Side-chain replacements in a minibinder against a Roseiconus lacunae acetyltransferase

The surface covered by the starting binder consisted mostly of loops, in which hydrophobic side chains lay among exposed backbone groups and charged residues. It belonged to an acetyltransferase from Roseiconus lacunae, of which the sequence used may represent a single domain. All structures and binding effects described here were predicted by computation, and none was measured in a laboratory.

Target sequence: MQHNPCSIIGAGGHGKVIAQLLRDLRIPIAGIFDDCQQLWGKSVLGVPITGPPSSIPDGAPAIIAIGDNRQRQTLAATLALDWQTLIHPTAYVADTVQIGNGTVVLPHAAIQVDARLGSHVIVNTSSTIEHDCSIGDFAHLAPRSVLAGTVELGDGVLMGTGASTVVGIKIGDWSVIGAGATVVNQLPPGITASGVPARCHPPL

Starting binder: SPLPGETKTERVGNRAQERNRKALEEFRARNPDRKGGPMTPADDAELLALAEKYDLTKATYESIAARLE

A model of the two together, with the target as the first chain:
């Protein structure tokens, strides 16, 4: 089966990860694009950084390889591209799972039955999404983060590296969960929480 | 039905792309004389109905709207 070439937006560390993902999927890379002019003409994994993301032809297949959730949201809203859903061959994704466009699922991630993921989500290396979870657009499950069953993440939530939840909680939009934190309660939108158990900073 | 050589995991990803494509194609088929330009309230209402029909996310709906402009 042949694949249309995919443009990568973002030439940083996550851009390198996504370039490798496309190579593992045997999807040709159309180019790498970044707004930083000092990077133009340099390369990532042998692929040249061609110019700004605005130079990608409208409707072209593309993926946003930028870790920051708000920056991904802004680019997704600004560019009229055909956002791809990319799943690494070593990830487990149950066949009942629904995933929006622009979402990436990285090596050794596991997504269980009846989970629903939004668009432009990063399911990073070895993260786990248990059964019946609901994940908003622009969320990021950092490496080795774990959601127990029936968890709801709002839009733009960051689950930090190695962070985890108990069953059945909701984390509101645009909240940040610190690395290694354990969430045991519902959390409102727009907060930062860390520790075991996770506590909001500043306190609610 | 699965495509020839398609894994179960590829099928999950391909369903996402197909829903988006169908919504865009149906909007264009219903509006063959539209030449682009800003989304009117009537355009938005129609696209929202298609987003519901095809179970699209808000971000995907917004991306399709951008491609129509």
């Amino acid at each position: 089966m042949q694949h249309n070439p995919c443009s990568i937006i973002g030439a940083g560390g996550h851009g390198k990860v996504i370039a490798q993902l496309l190579r593992d999927l045997r999807i040709p890379i159309a180019g790498i694009f970044d707004d930083c002019q000092q990077l133009w003409g340099k390369s990532v994994l042998g692929v040249p950084i061609t110019g700004p993301p605005s130079s990608i032809p409208d409707g072209a297949p593309a993926i946003i390889a930028i870790g920051d959730n708000r920056q991904r949201q802004t680019l997704a809203a600004t560019l009229a591209l055909d956002w791809q859903t990319l799943i690494h061959p070593t990830a487990y994704v149950a066949d009942t799972v629904q995933i929006g466009n622009g979402t990436v699922v990285l090596p050794h991630a596991a997504i269980q039955v009846d989970a629903r993921l939004g668009s432009h989500v990063i399911v990073n290396t070895s993260s786990t999404i248990e059964h019946d979870c609901s994940i908003g657009d622009f969320a990021h499950l950092a490496p080795r983060s774990v959601l127990a069953g029936t968890v709801e993440l709002g839009d733009g939530v960051l689950m930090g590296t190695g962070a985890s939840t108990v069953v059945g909680i909701k984390i509101g939009d645009w909240s940040v969960i610190g690395a290694g934190a354990t969430v045991v309660n519902q959390l409102p939108p727009g907060i930062t929480a860390s520790g075991v158990p996770a506590r909001c900073h500043p306190p609610l | 039905s699965p495509l020839p050589g398609e894994t179960k995991t590829e099928r999950v990803g391909n369903r996402a792309q197909e829903r988006n494509r169908k919504a865009l194609e149906e909007f264009r088929a219903r509006n063959p004389d539209r030449k682009g330009g800003p989304m009117t309230p009537a355009d938005d209402a129609e696209l929202l109905a298609l987003a519901e029909k095809y179970d699209l996310t808000k971000a995907t709906y917004e991306s399709i709207a951008a491609r129509l402009e």

The 69-residue binder met the target through its first helix, its third helix and the loop preceding the third. Each variant was made from the incumbent, the best design up to that point, and compared with it. All replacements were in the binder.

The first variant, A16E/K58R, altered two peripheral residues. Ala16 in the first helix grazed the target's Thr85 and Ile99 to Asn101, while Lys58 in the third brushed the target's Asp137. It underperformed the starting design by a wide margin in silico. No reliable binding arrangement emerged; glutamate may have been too large for the space around alanine, although the two effects could not be separated.

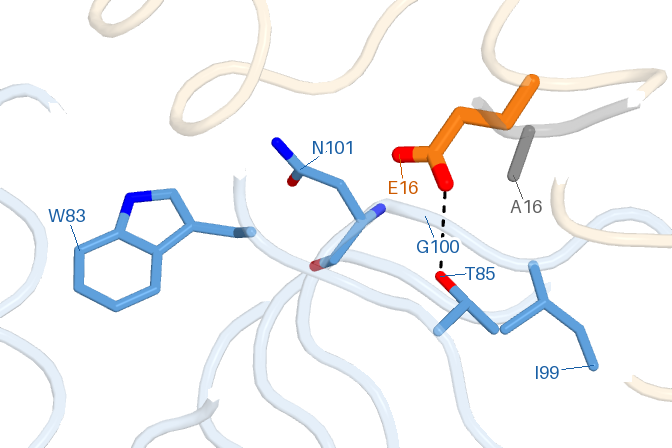
A16E near the target's Thr85, Ile99, Gly100 and Asn101, with the old side chain gray, the new one orange and target residues blue. In every panel, a dashed line is a polar contact in that particular model; the description keeps to bonds found in a majority of the models.

A59D changed a third-helix alanine that rested against the target's Asp137 and Phe138 and hydrogen-bonded to Asp137 through its backbone. The variant heavily underperformed in silico. The complex could not be modelled with confidence, plausibly because one carboxylate had been placed beside another.

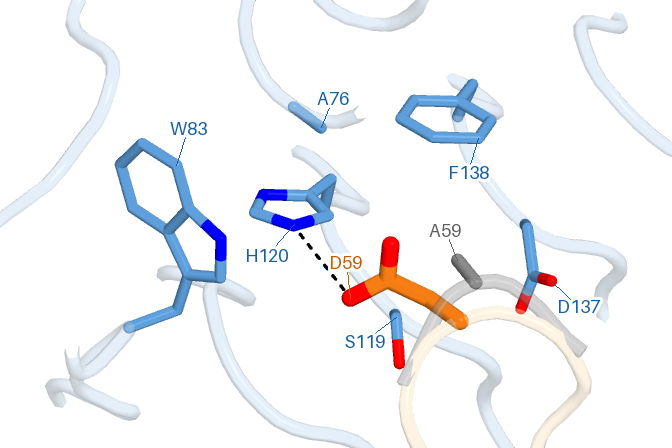
A59D with the target's Asp137 and Phe138.

D55N/T57Q lay in the loop, where Asp55 formed a salt bridge with the target's Arg116, and Thr57 sat against its Gly118 and hydrogen-bonded to its Ser119. In silico, the pair greatly underperformed the incumbent and had no dependable placement. Loss of the charge or the greater length of glutamine could have been responsible.

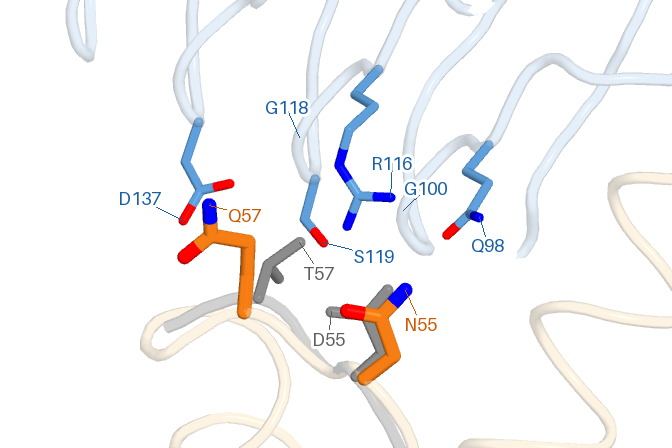
D55N/T57Q laid onto the earlier design's pose, near the target's Arg116, Gly118 and Ser119.

R30Q replaced a first-helix arginine that had no persistent contact with the target. This variant underperformed severely in silico. Its position on the target became uncertain, a result the contacts did not explain.

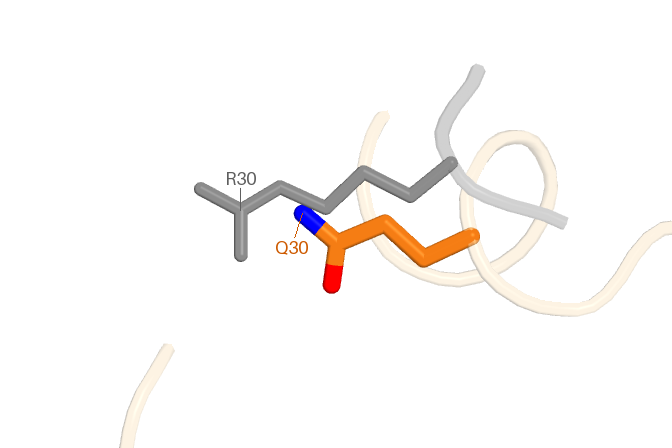
R30Q, with no target residue close enough to be drawn.

T60E concerned a third-helix threonine that hydrogen-bonded to the target's Ser119. It outperformed the starting design by a large margin in silico and became the incumbent. Glu60 kept that bond, lay against the target's Gly100 and Asn101, and bonded to the Asn101 backbone, while the binder's Asp55 gained a hydrogen bond to the target's Gln98. A carboxylate able to accept hydrogen bonds from two neighbouring loops probably anchored the helix better than a single hydroxyl.

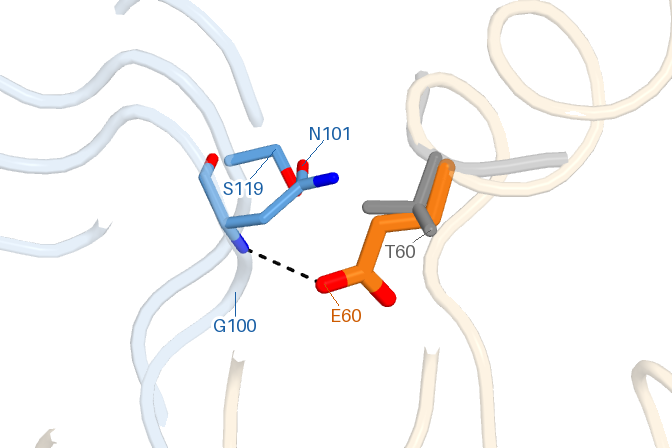
T60E with the target's Gly100, Asn101 and Ser119.

A59D was then tested alongside Glu60, with Ala59 still against the target's Asp137 and Phe138. It underperformed the incumbent by far in silico. No credible complex was obtained, again consistent with repulsion from Asp137.

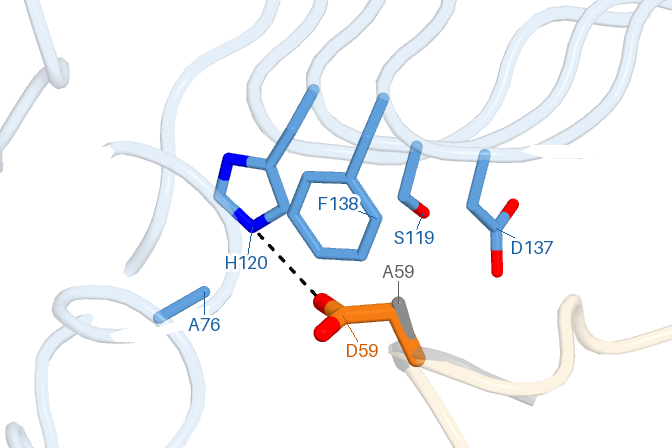
A59D near the target's Ser119, Asp137 and Phe138.

D55T/E60D removed the loop aspartate that engaged the target's Gln98 and Arg116, and shortened the glutamate bridging its Asn101 and Ser119. The variant roughly matched the incumbent in silico and was not retained. Thr55 made no lasting contact, but Asp60 bonded to both Asn101 and Ser119, and the backbones of binder residues 16 and 17 also bonded to Asn101. Either acid therefore seemed to serve at position 60, and the salt bridge appeared dispensable.

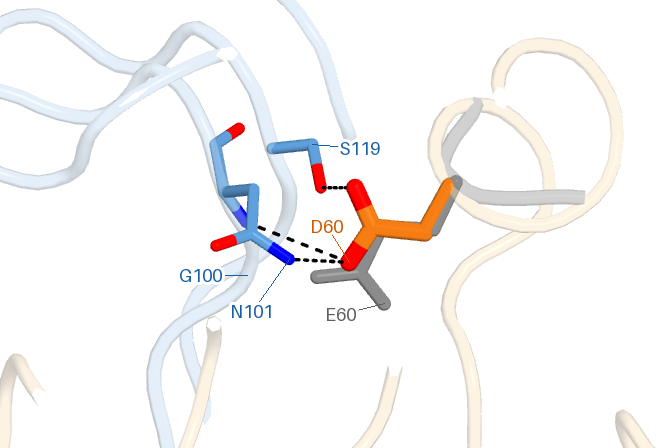
E60D with the target's Gly100, Asn101 and Ser119.

V12L/R67N involved both helices. Val12 nestled among the target's Ile87, Val93, Asp95 and Ile99, while Arg67 lay on its Ala80 and formed a salt bridge with its Asp82. The pair underperformed in silico. Leu12 touched only Ile87 and Val93, and Asn67 merely skimmed Ala80. The binder's Lys8 gained contacts, but its Thr9 and Arg15 lost others. Poorer filling of the hydrophobic patch or the missing salt bridge may have accounted for the decline.

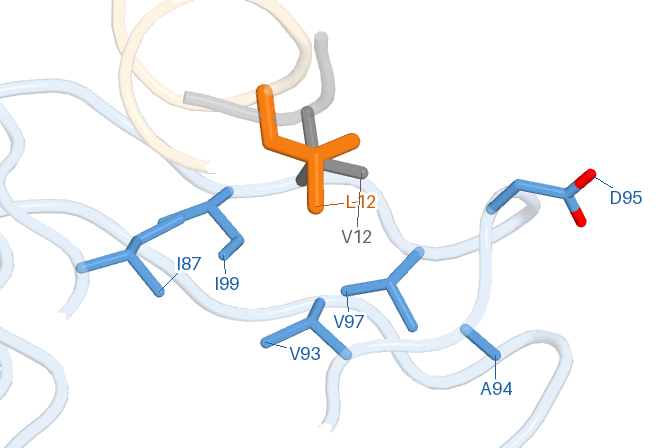
V12L among the target's Ile87, Val93, Asp95 and Ile99.

Q17E/R67K changed a first-helix glutamine resting on the target's Gln84, together with the arginine paired with its Asp82. In silico this variant underperformed markedly. Neither new residue held a contact, and the binder shifted, losing interactions at Thr9, Val12 and Arg15. Preserving the positive charge at position 67 was not enough in this pair, though the new acid could equally have caused the movement.

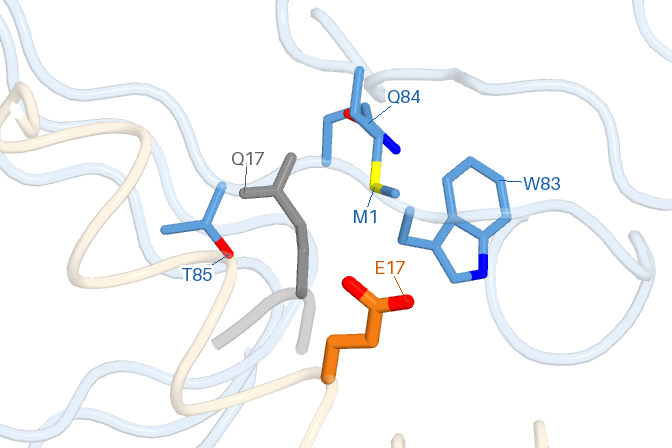
Q17E near the target's Trp83, Gln84 and Thr85.

R11K/E60R exchanged a first-helix arginine that scarcely reached the target's Asp95 and reversed the charge of the residue bonded to its Asn101 and Ser119. The result greatly underperformed the incumbent in silico. No convincing arrangement was found. Position 60 was the likelier cause, since an arginine side chain cannot accept hydrogen bonds as glutamate does.

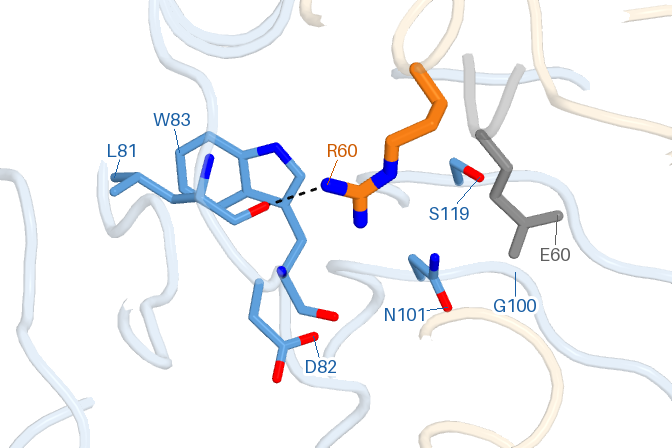
E60R near the target's Gly100, Asn101 and Ser119.

D55T/T57I returned to the loop residues that held the target's Gln98 and Arg116 on one side and its Gly118 and Ser119 on the other. It underperformed by a wide margin in silico, leaving the binder's placement unresolved. Because Thr55 had been tolerated alongside Asp60, suspicion fell on Ile57, which lacked a hydroxyl for Ser119.

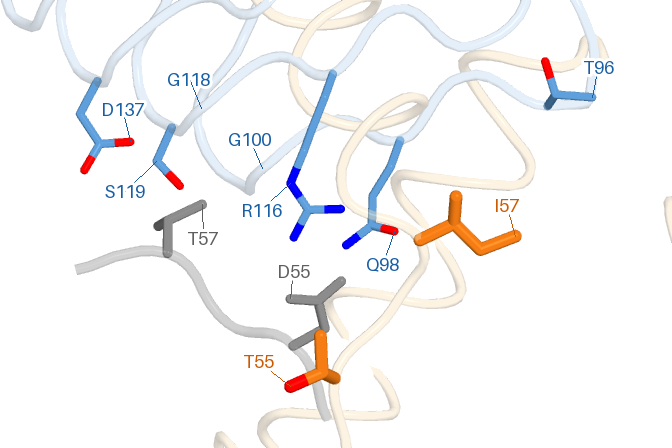
D55T/T57I laid onto the earlier design's pose, near the target's Gln98, Arg116, Gly118 and Ser119.

V12Y/S63Q enlarged both the valine on the target's Ile87, Val93 and Ile99 patch and a third-helix serine hydrogen-bonded to its Trp83. This variant outperformed the incumbent in silico and succeeded it. Tyr12 covered those hydrophobic residues and Val97 and bonded to the target's Ala94 backbone, while Gln63 reached the backbone of its Leu81. The binder's Lys8 gained contacts as Thr9, Arg15 and Gln17 lost some. A ring tipped with a hydroxyl plausibly suited a nonpolar patch edged by backbone, but neither replacement was tested alone.

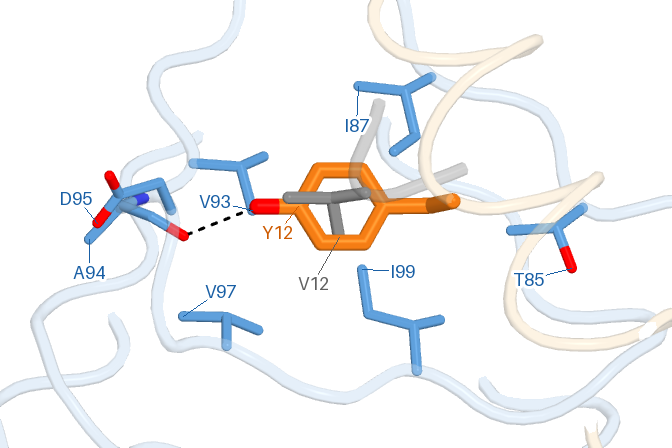
V12Y with the target's Ile87, Val93, Ala94, Val97 and Ile99.

A59D was applied to this new incumbent, whose Ala59 still adjoined the target's Asp137 and Phe138. It underperformed in silico. This time a complex was modelled, with Asp59 against Ser119 and Phe138 and its backbone bond to Asp137 intact. The binder's Lys58 gained a salt bridge to the target's Asp155, but several other contacts were lost or rearranged. All three tests suggested that an acid suited this site less well than alanine.

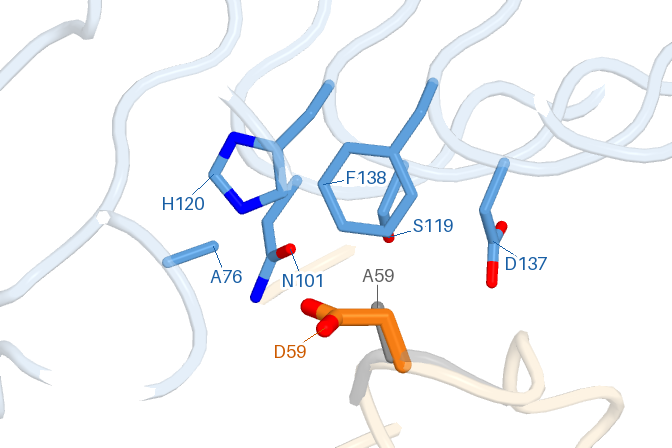
A59D with the target's Ser119, Asp137 and Phe138.

D55G/Q63A stripped away the aspartate paired with the target's Arg116 and the glutamine bonded to its Leu81. Performance in silico was essentially unchanged, and the incumbent stood. Gly55 only brushed Arg116, and Ala63 had no stable partner. Both original side chains thus seemed expendable, which indirectly pointed to Tyr12 as the source of the earlier gain.

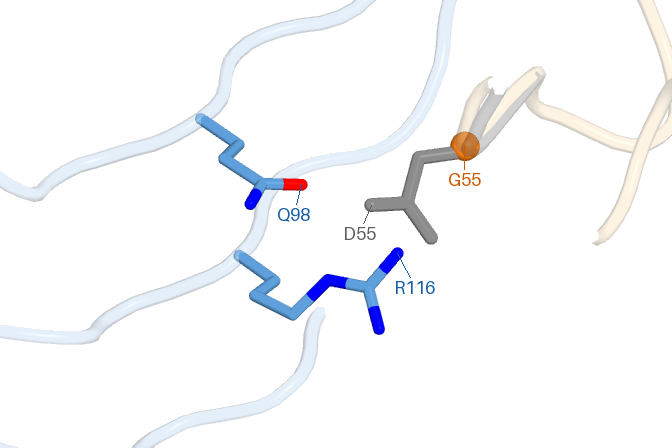
D55G near the target's Gln98 and Arg116.

Y12M/E60K replaced the tyrosine on the target's hydrophobic patch and the glutamate bonded to its Asn101 and Ser119. The pair severely underperformed in silico and yielded no trustworthy complex. Methionine offered neither ring nor hydroxyl, and lysine could not accept hydrogen bonds, so either loss might have sufficed.

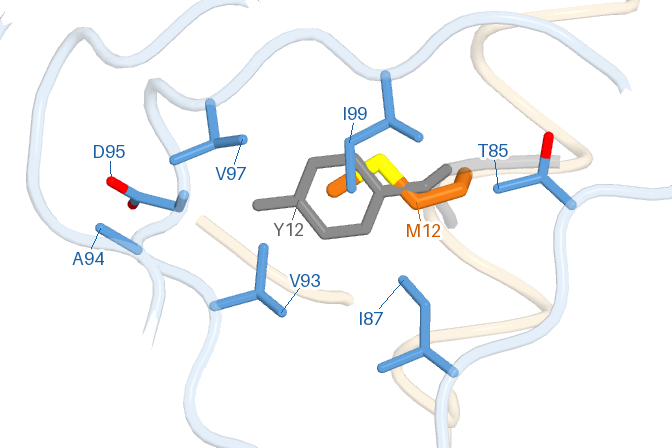
Y12M among the target's Ile87, Val93, Ala94 and Ile99.

Y61R/A66R altered two third-helix residues, neither of which held a regular target contact in the incumbent. In silico the variant outperformed that design, and both replacements were carried forward. Arg61 remained without a partner, whereas Arg66 lay on the target's Ala77 and bonded to the backbones of its Ala76 and Ala77. The long side chain probably supplied donors to carbonyls of that helix, although an indirect contribution from Arg61 could not be excluded.

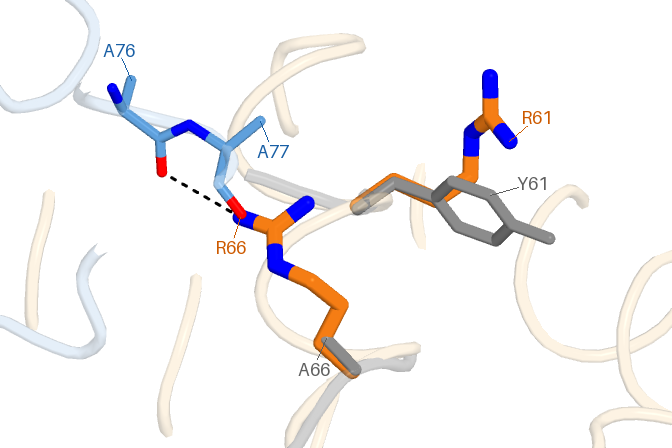
Y61R/A66R, with the target's Ala76 and Ala77 drawn.

T9Y/E10P lay near the start of the first helix. Thr9 rested on the target's Leu86 and bonded to its Ile87 backbone, and Glu10 touched its Met1 and hydrogen-bonded to its His3. The variant underperformed drastically in silico, with no assured placement. Tyrosine may have crowded the interface, and proline may have disturbed the helix as well as removing the bond to His3.

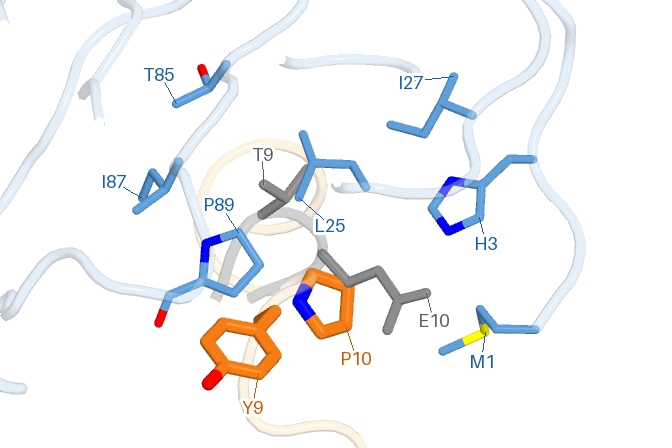
T9Y/E10P laid onto the earlier design's pose, near the target's Met1, His3 and Ile87.

R19M replaced a first-helix arginine hydrogen-bonded to the backbone of the target's Ile99. It underperformed the incumbent in silico. Met19 made no sustained contact, and the binder's Arg15 lost its bond to the target's Asp95, although Lys8 gained contact with Val93. The exposed backbone apparently called for a donor that methionine could not supply.

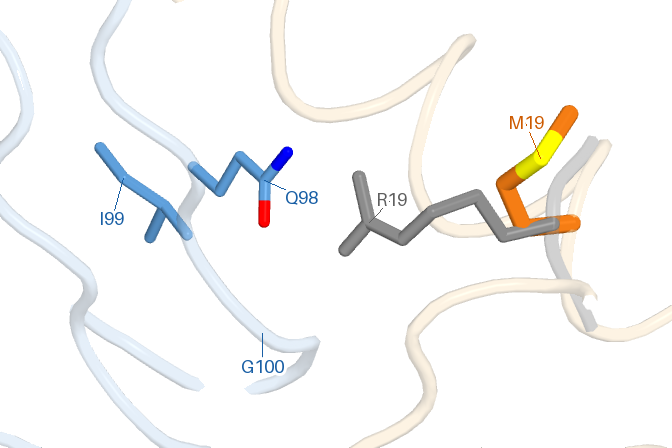
R19M near the target's Gln98, Ile99 and Gly100.

The best design overall carried V12Y/T60E/Y61R/S63Q/A66R. It outperformed the start by a large margin in silico, and its interface was predicted with confidence.

Final binder: SPLPGETKTERYGNRAQERNRKALEEFRARNPDRKGGPMTPADDAELLALAEKYDLTKAEREQIARRLE

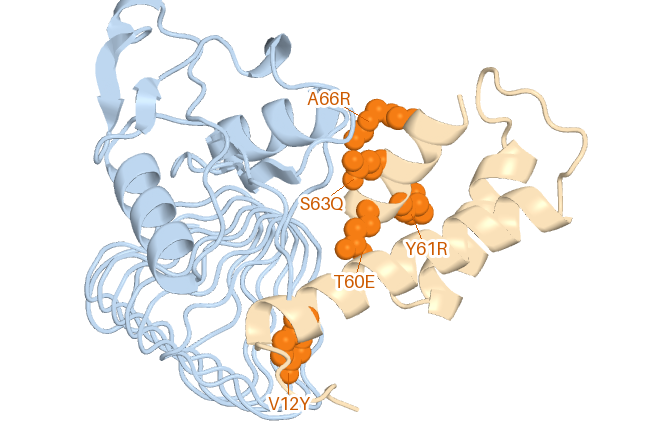
The whole final complex, with the target pale blue, the binder pale orange and side chains differing from the start shown as orange spheres.

The predictions favored, most clearly, an acid at binder position 60 beside the target's Asn101 and Ser119. They also favored tyrosine at 12 over the target's Ile87, Val93 and Ile99, and arginines at 19 and probably 66 to donate hydrogen bonds to exposed backbone. Small residues were preferred where the binder lay close: alanine at 59 against the target's Asp137 and Phe138 and, on evidence from paired replacements, threonine at 57 and 9. Positions 55 and 63 appeared permissive. The predictions argued against an acid at 59, methionine at 19 and, for reasons unexplained, glutamine at 30; less directly, they disfavored a positive charge at 60 and proline at 10.